Scientist: The target is a GFA family protein from Gammaproteobacteria: MKPRHKGSCLCGKVHYEITGECQSLYLCHCHRCQKGSGSVHGANLFAQDASLTWIQGAASVTTYHHPGTLHVRSFCRHCGSALPSVDDRSGWVTVPAGSLDTPVPISVTAKIFTASRGEWVKSADEAPSFDALPQSEGQ

The starting nanobody, numbered sequentially along its chain, is: QVQLQESGGGLVEAGGSLRLSCLGSGLVDRLSFTGWFRQAPGKEREFVASIVRSSGRTNYADSVKGRFTISRDNAKNTVYLQMSSLKPEDTAVYYCAGYIPGTREVWGQGTQVTVSS

Predicted structure:
């Protein structure tokens, strides 16, 4: 039986299902992934020969094909949440790991293009950690 | 890092055949698939054929289906495009491309194919 993975957008208008195995999960620091996520990196699952089904809200999905490249991004046109993309030429389904409602099925395979990482990220591990919002207590 | 190098282009008469080669070097095992694209003067680059690394599944543009065959030799890190029944409209620069999971594709520098009538 092929595994099933379910996800959705923030506003709930789009729900999807991926049927098939995921082979890799990359934390990609390239500029395209920074632009696409608005963050340090993208977190992209890759599932070859898997199928993508839009359970709900297919009409709300916008797909952008970056000119002159094989890069494809899909997102909800209402809330902007990243959603899976299919490139028929490659047979890939690319899944933003954060869009999944079911568990992320594999561990991170690698961090890639780290040479493109923003300078602002270098001290991230040194920042204080809080389980919730920071406390505003004085001493 | 992956580099791709095309070879095998040239001038051929209509109805003839050519075989293009795409040699990969570097981290070629990072590629999820390899494919061929082409660009005629004044036109957008268009997909021709691809082969998925894990499964060997092939895909072809409708315009070349039945005439072109993509294949690979993993021991030589080489992907081939066998072109048969060539037509003048197949005249283009042919690019080898590879996809690295994430956001980056790799392109060769291209090889010219000219089909004379």
């Amino acid at each position: 039986m092929k595994p099933r993975h379910k996800g959705s957008c923030l506003c709930g208008k789009v729900h999807y299902e991926i049927t098939g195995e995921c082979q890799s999960l990359y934390l990609c620091h390239c500029h395209r992934c920074q632009k696409g996520s608005g963050s340090v990196h993208g977190a992209n699952l890759f599932a070859q020969d898997a199928s993508l089904t839009w359970i709900q809200g297919a009409a709300s999905v916008t797909t952008y094909h970056h000119p002159g490249t094989l890069h494809v991004r899909s997102f909800c046109r209402h809330c902007g949440s990243a959603l899976p993309s299919v490139d028929d030429r490659s047979g890939w389904v690319t899944v933003p790991a954060g869009s999944l409602d079911t568990p992320v099925p594999i561990s991170v395979t690698a961090k890639i293009f780290t040479a493109s990482r923003g300078e602002w990220v270098k001290s991230a591990d040194e920042a204080p950690s809080f389980d919730a919002l920071p406390q505003s207590e004085g001493q | 890092q992956v580099q791709l190098q095309e070879s095998g282009g040239g001038l051929v008469e209509a109805g003839g055949s050519l075989r293009l080669s795409c040699l990969g070097s570097g981290l070629v095992d990072r590629l999820s698939f390899t494919g061929w694209f082409r660009q005629a003067p004044g036109k957008e680059r268009e997909f021709v054929a691809s082969i998925v690394r894990s499964s060997g599944r092939t895909n072809y543009a409708d315009s070349v289906k039945g005439r072109f065959t993509i294949s690979r030799d993993n021991a030589k890190n080489t992907v081939y495009l066998q072109m048969s029944s060539l037509k003048p409209e197949d005249t283009a620069v042919y690019y080898c491309a590879g996809y690295i999971p994430g956001t980056r594709e790799v392109w060769g520098q291209g090889t010219q194919v000219t089909v004379s009538s």

Colleague: All structures and rankings here are computed predictions, not measurements.

Scientist: What does G102A/R104K do in the binder's CDR3?

Colleague: It ranks lower than the start. G102 grazes the target's F46 and R104 rests against its F113, but the mutant has no reliable pose to show which of these modest changes matters.

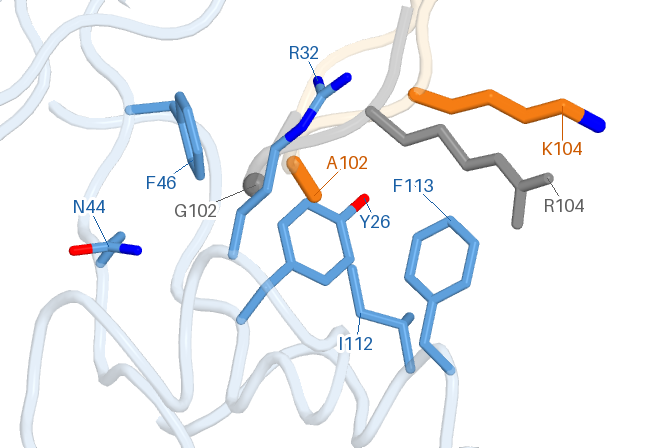
G102A/R104K near target F46 and F113, with old side chains gray, new ones orange and target residues blue. The close-ups each come from a single predicted structure, whose polar contacts are dashed; some don't hold up in repeat predictions, and the text doesn't count them.

Scientist: And S54H/T103H, in CDR2 and CDR3?

Colleague: The ranking is about level, so we keep the start. H54 trades serine's hydrogen bond to target Q48 for packing. H103 brushes target R32, N44 and H71, where threonine had no steady partner, while binder P101 loses target W92. These changes may cancel.

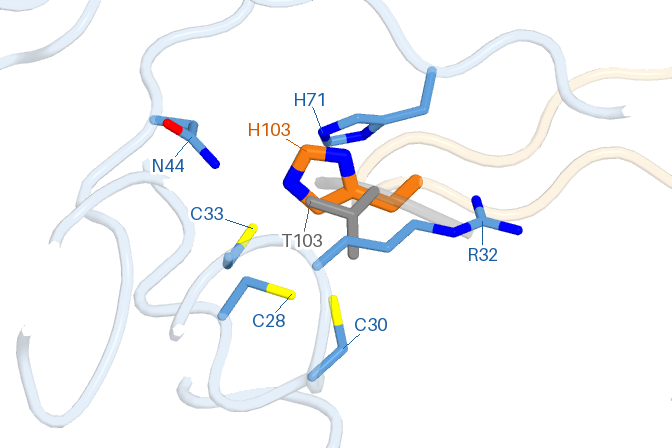
T103H with target R32, N44 and H71.

Scientist: What about S32N in CDR1 with S50N/N59R in CDR2?

Colleague: That ranks lower, and its placement is uncertain. Originally, S32 hydrogen-bonds to target W92, S50 bonds to the backbone of target R89, and N59 skims target D88 and R89. Larger side chains might crowd these spots.

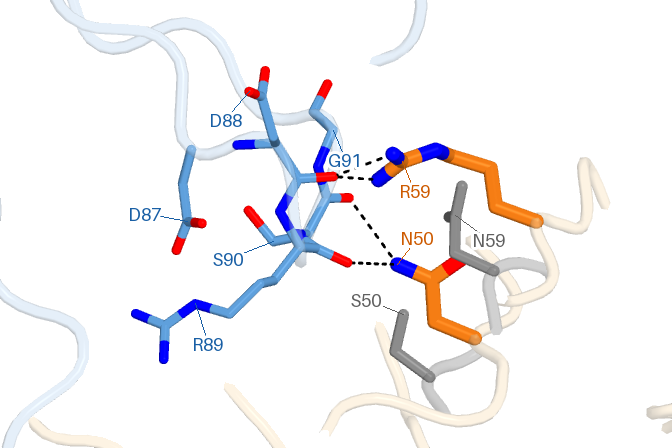
N59R and S50N beside target D88, R89 and S90.

Scientist: Suppose we take R30F/N59S/G102R, one in each CDR?

Colleague: It ranks lower, with no dependable pose. R30 has no steady contact to lose, and N59 only slight ones. A long, charged arginine may fit poorly where G102 meets target F46, though it isn't tested alone.

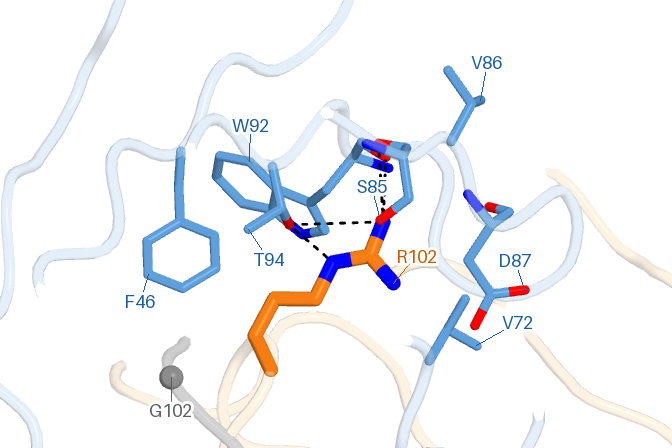
G102R near target F46 and W92.

Scientist: How does S54R/P101E fare?

Colleague: It ranks higher and becomes the best design so far. R54 packs against target Q48 instead of hydrogen-bonding. In CDR3, P101 lay against target F46 and W92, whereas E101 packs against Y26 and hydrogen-bonds to it, a natural pairing of carboxylate and tyrosine. Binder T103 and R104 also gain target I112 and R32, respectively, so the loop may settle better.

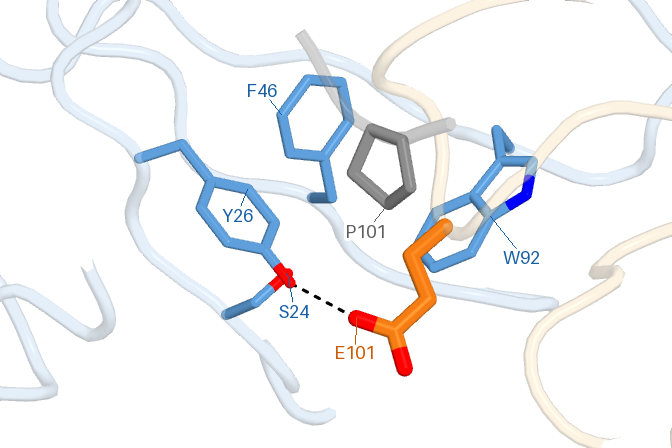
P101E with target Y26, F46 and W92.

Scientist: Building on that, R57D/G102L?

Colleague: This ranks far lower and has no trustworthy pose. R57, in CDR2, forms a salt bridge with target D49, which aspartate would likely repel. Leucine may also be too bulky where glycine grazes target F46 and W92.

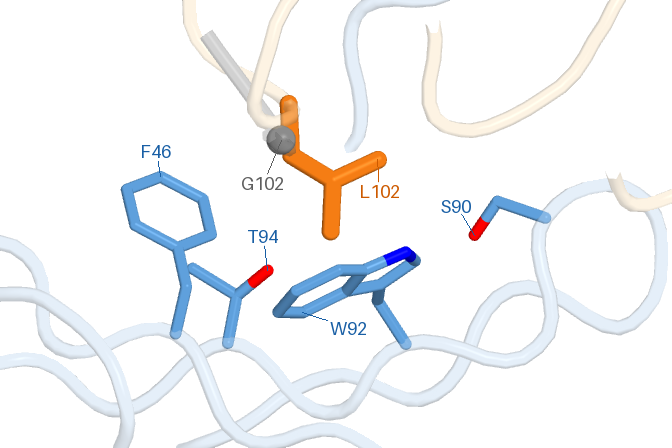
G102L beside target F46 and W92.

Scientist: What happens with F33L/Y99L, in CDR1 and CDR3?

Colleague: The pair ranks higher, so both carry forward. The leucines keep the aromatics' contacts, 33 with target L70 and S90, and 99 with L70. Binder R54 loses its packing on Q48 and T103 loses I112, but the framework gains: F37 meets target G68 and T69, and R45 makes a backbone-to-backbone hydrogen bond with G68. Smaller hydrophobic side chains may let that target loop approach.

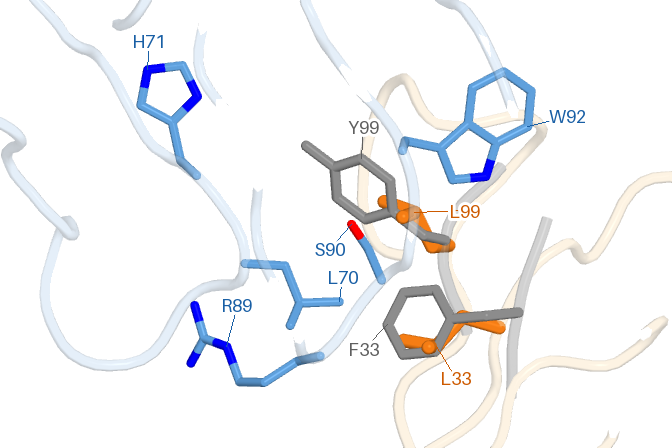
F33L/Y99L with target L70 and S90.

Scientist: And V52I/T103V?

Colleague: Higher again, making it the best design so far. In CDR2, isoleucine packs against target S90, which valine only brushed. V103 keeps threonine's contacts with target Y26 and F46, and replacing a hydroxyl with a methyl plausibly suits those rings. Binder E105 gains a hydrogen bond to target H71's backbone, while L33 loses L70. Either mutation could be responsible.

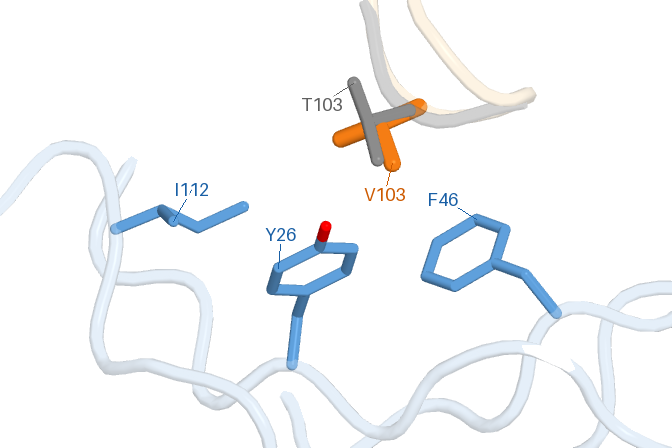
T103V with target Y26, F46 and I112.

Scientist: What comes of D29S/G102A?

Colleague: The ranking hardly moves, and neither is kept. Position 29, in CDR1, makes no steady contact either way. Alanine's methyl packs against target F46 and W92, and V103 reaches I112. Perhaps offsetting that, binder N59 loses its hydrogen bond to target D88's backbone, and R104 leaves R32.

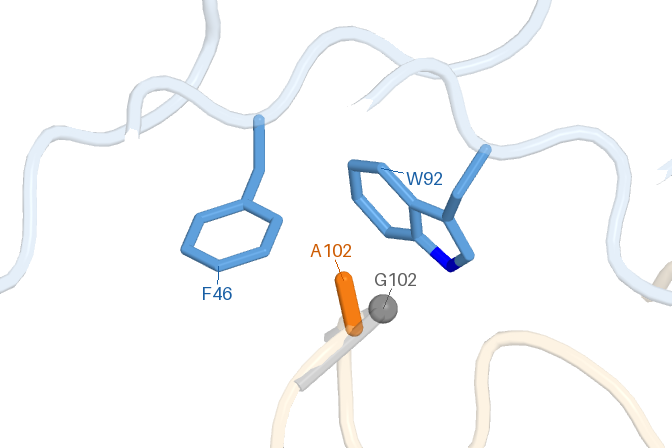
G102A with target F46 and W92.

Scientist: How about V103A/R104Q?

Colleague: It ranks about the same, so the best design so far stands. A103 still touches target Y26 and F46. Q104 keeps target F113, giving up both arginine's packing against R32 and the closeness of their positive charges, which may be an even trade.

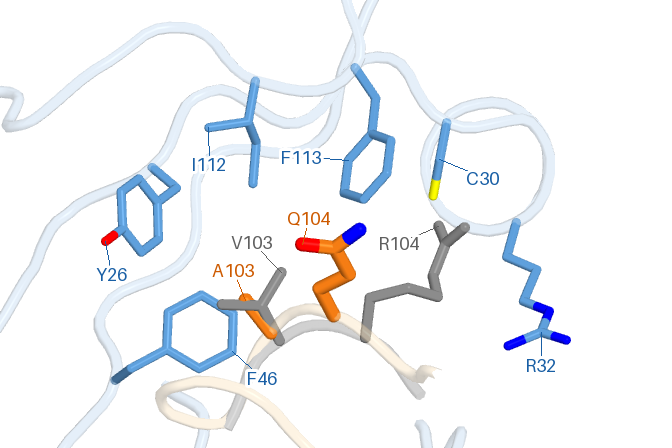
V103A/R104Q near target Y26, R32, F46 and F113.

Scientist: And R54I/R104N?

Colleague: That one ranks far lower. Isoleucine cannot make the hydrogen bond that R54 now forms with target Q48, and only grazes it. N104 keeps target F113 and loses R32, as glutamine did, while binder N59 gains packing on D88. The lost hydrogen bond or asparagine's shorter reach may matter, but the contacts don't fully explain so large a drop.

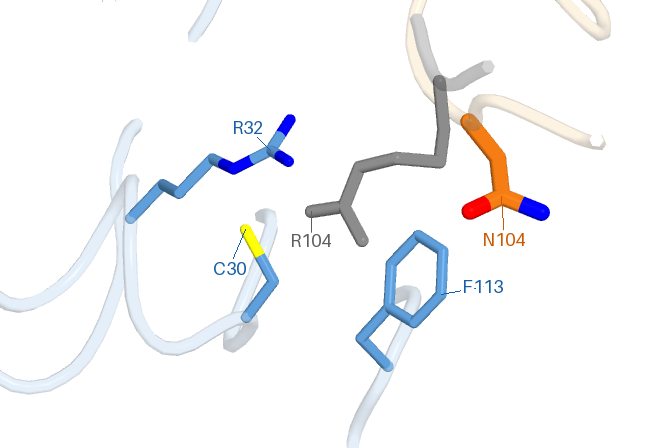
R104N with target R32 and F113.

Scientist: What does E101F/G102F give?

Colleague: A far lower ranking. F101 packs against target Y26 and I112, and F102 against Y26, F46 and W92, but E101's hydrogen bond to Y26 is gone. Binder S32 also loses its bond to W92, and V103 shifts from Y26 toward C28. The rings seem to add packing at the expense of polar contacts.

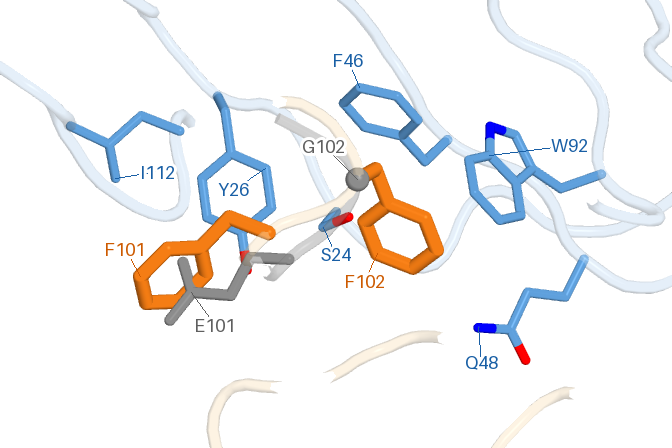
E101F/G102F near target Y26, F46, W92 and I112, with the old binder laid onto the new pose.

Scientist: And S50R/L99W?

Colleague: It ranks far lower, with no convincing placement. S50 hydrogen-bonds to the backbone of target R89, where arginine would add bulk and like charge. Tryptophan may overfill the space L99 occupies against target L70.

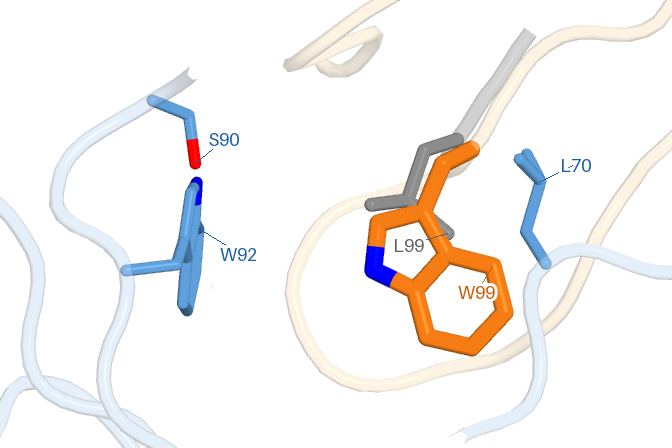
L99W near target L70, S90 and W92.

Scientist: What about S50G/T58L in CDR2, together with G102A?

Colleague: This ranks higher, and all three carry forward. G50 gives up the bond to target R89, and position 58 has no steady contact before or after. A102 packs against target F46 and W92. Binder E101 gains a backbone hydrogen bond to W92, V103 reaches I112 and L33 regains L70, though R104 leaves R32. G102A brought no gain in earlier combinations, so the CDR2 mutations may contribute, perhaps by making room at 50.

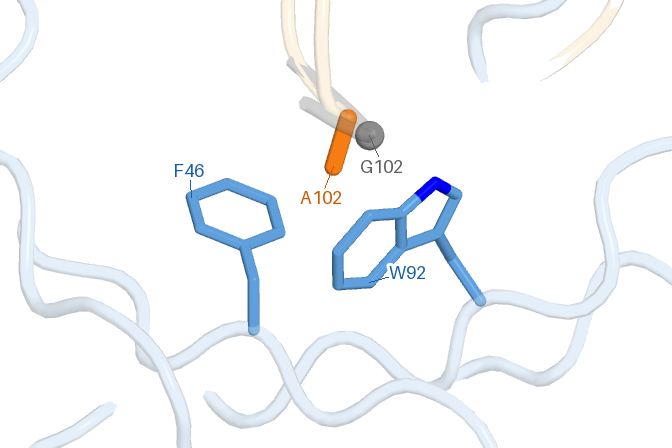
G102A against target F46 and W92.

Scientist: How does L33R/A102V do?

Colleague: The ranking falls far lower, and the pose is unreliable. L33 sits against target L70, R89 and S90, probably a poor home for a positive charge. Branched valine may be too wide for alanine's place against F46 and W92.

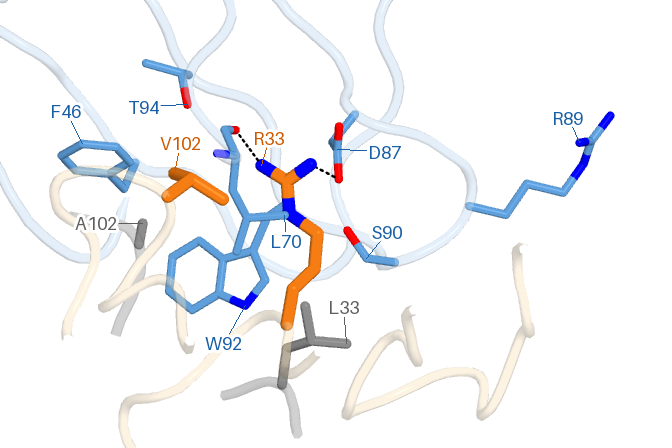
L33R/A102V near target F46, L70, R89, S90 and W92.

Scientist: And R54Y/R57D?

Colleague: Far lower too, without a credible pose. R54 now only skims target Q23 and Q48, while R57 hydrogen-bonds to D88's backbone. Both steps containing R57D drop steeply, which suggests an acid is unwelcome near target D49 and D88, though it never appears alone.

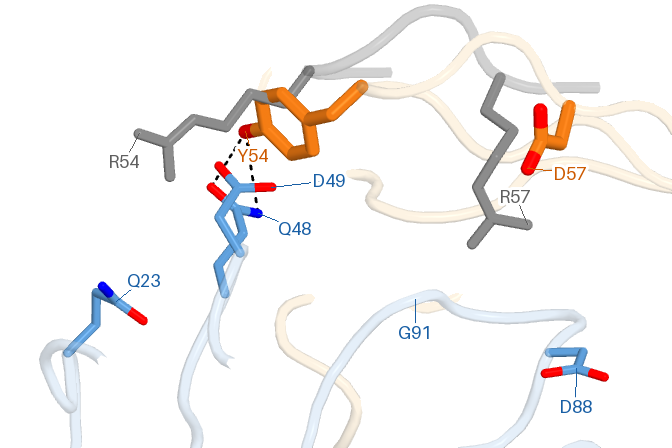
R54Y/R57D near target Q23, Q48, D49 and D88.

Scientist: Which design is best overall?

Colleague: The one combining S54R/P101E, F33L/Y99L, V52I/T103V and S50G/T58L/G102A. It ranks far higher than the start, with a confidently predicted interface: QVQLQESGGGLVEAGGSLRLSCLGSGLVDRLSLTGWFRQAPGKEREFVAGIIRRSGRLNYADSVKGRFTISRDNAKNTVYLQMSSLKPEDTAVYYCAGLIEAVREVWGQGTQVTVSS

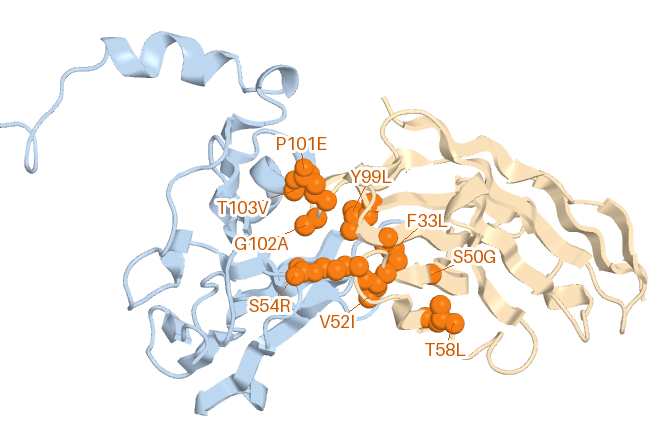
The final complex, with the target pale blue, the binder pale orange and side chains that differ from the start as orange spheres.

Scientist: So what does this target want from a binder?

Colleague: The predictions favor compact hydrophobic side chains surrounded by polar anchors. On the target's aromatic patch of Y26, F46 and W92, that means alanine or glycine at binder 102, valine or alanine at 103, and hydrogen bonds from E101 and S32. Around target L70 and S90, they favor leucines at 33 and 99, isoleucine at 52 and a small residue at 50.

Binder E105 forms a salt bridge with target R32, arginine or glutamine at 104 covers F113, and R57 and N59 bond to D88's backbone. The framework contributes too, with F37, E44 and R45 along target P67 to L70, and F47 against R89.

The predictions argue against anything larger than alanine at 102, an acid at 57, arginine at 33 or 50, tryptophan at 99 and phenylalanine at 101. Every step combines mutations, so these preferences remain inferences.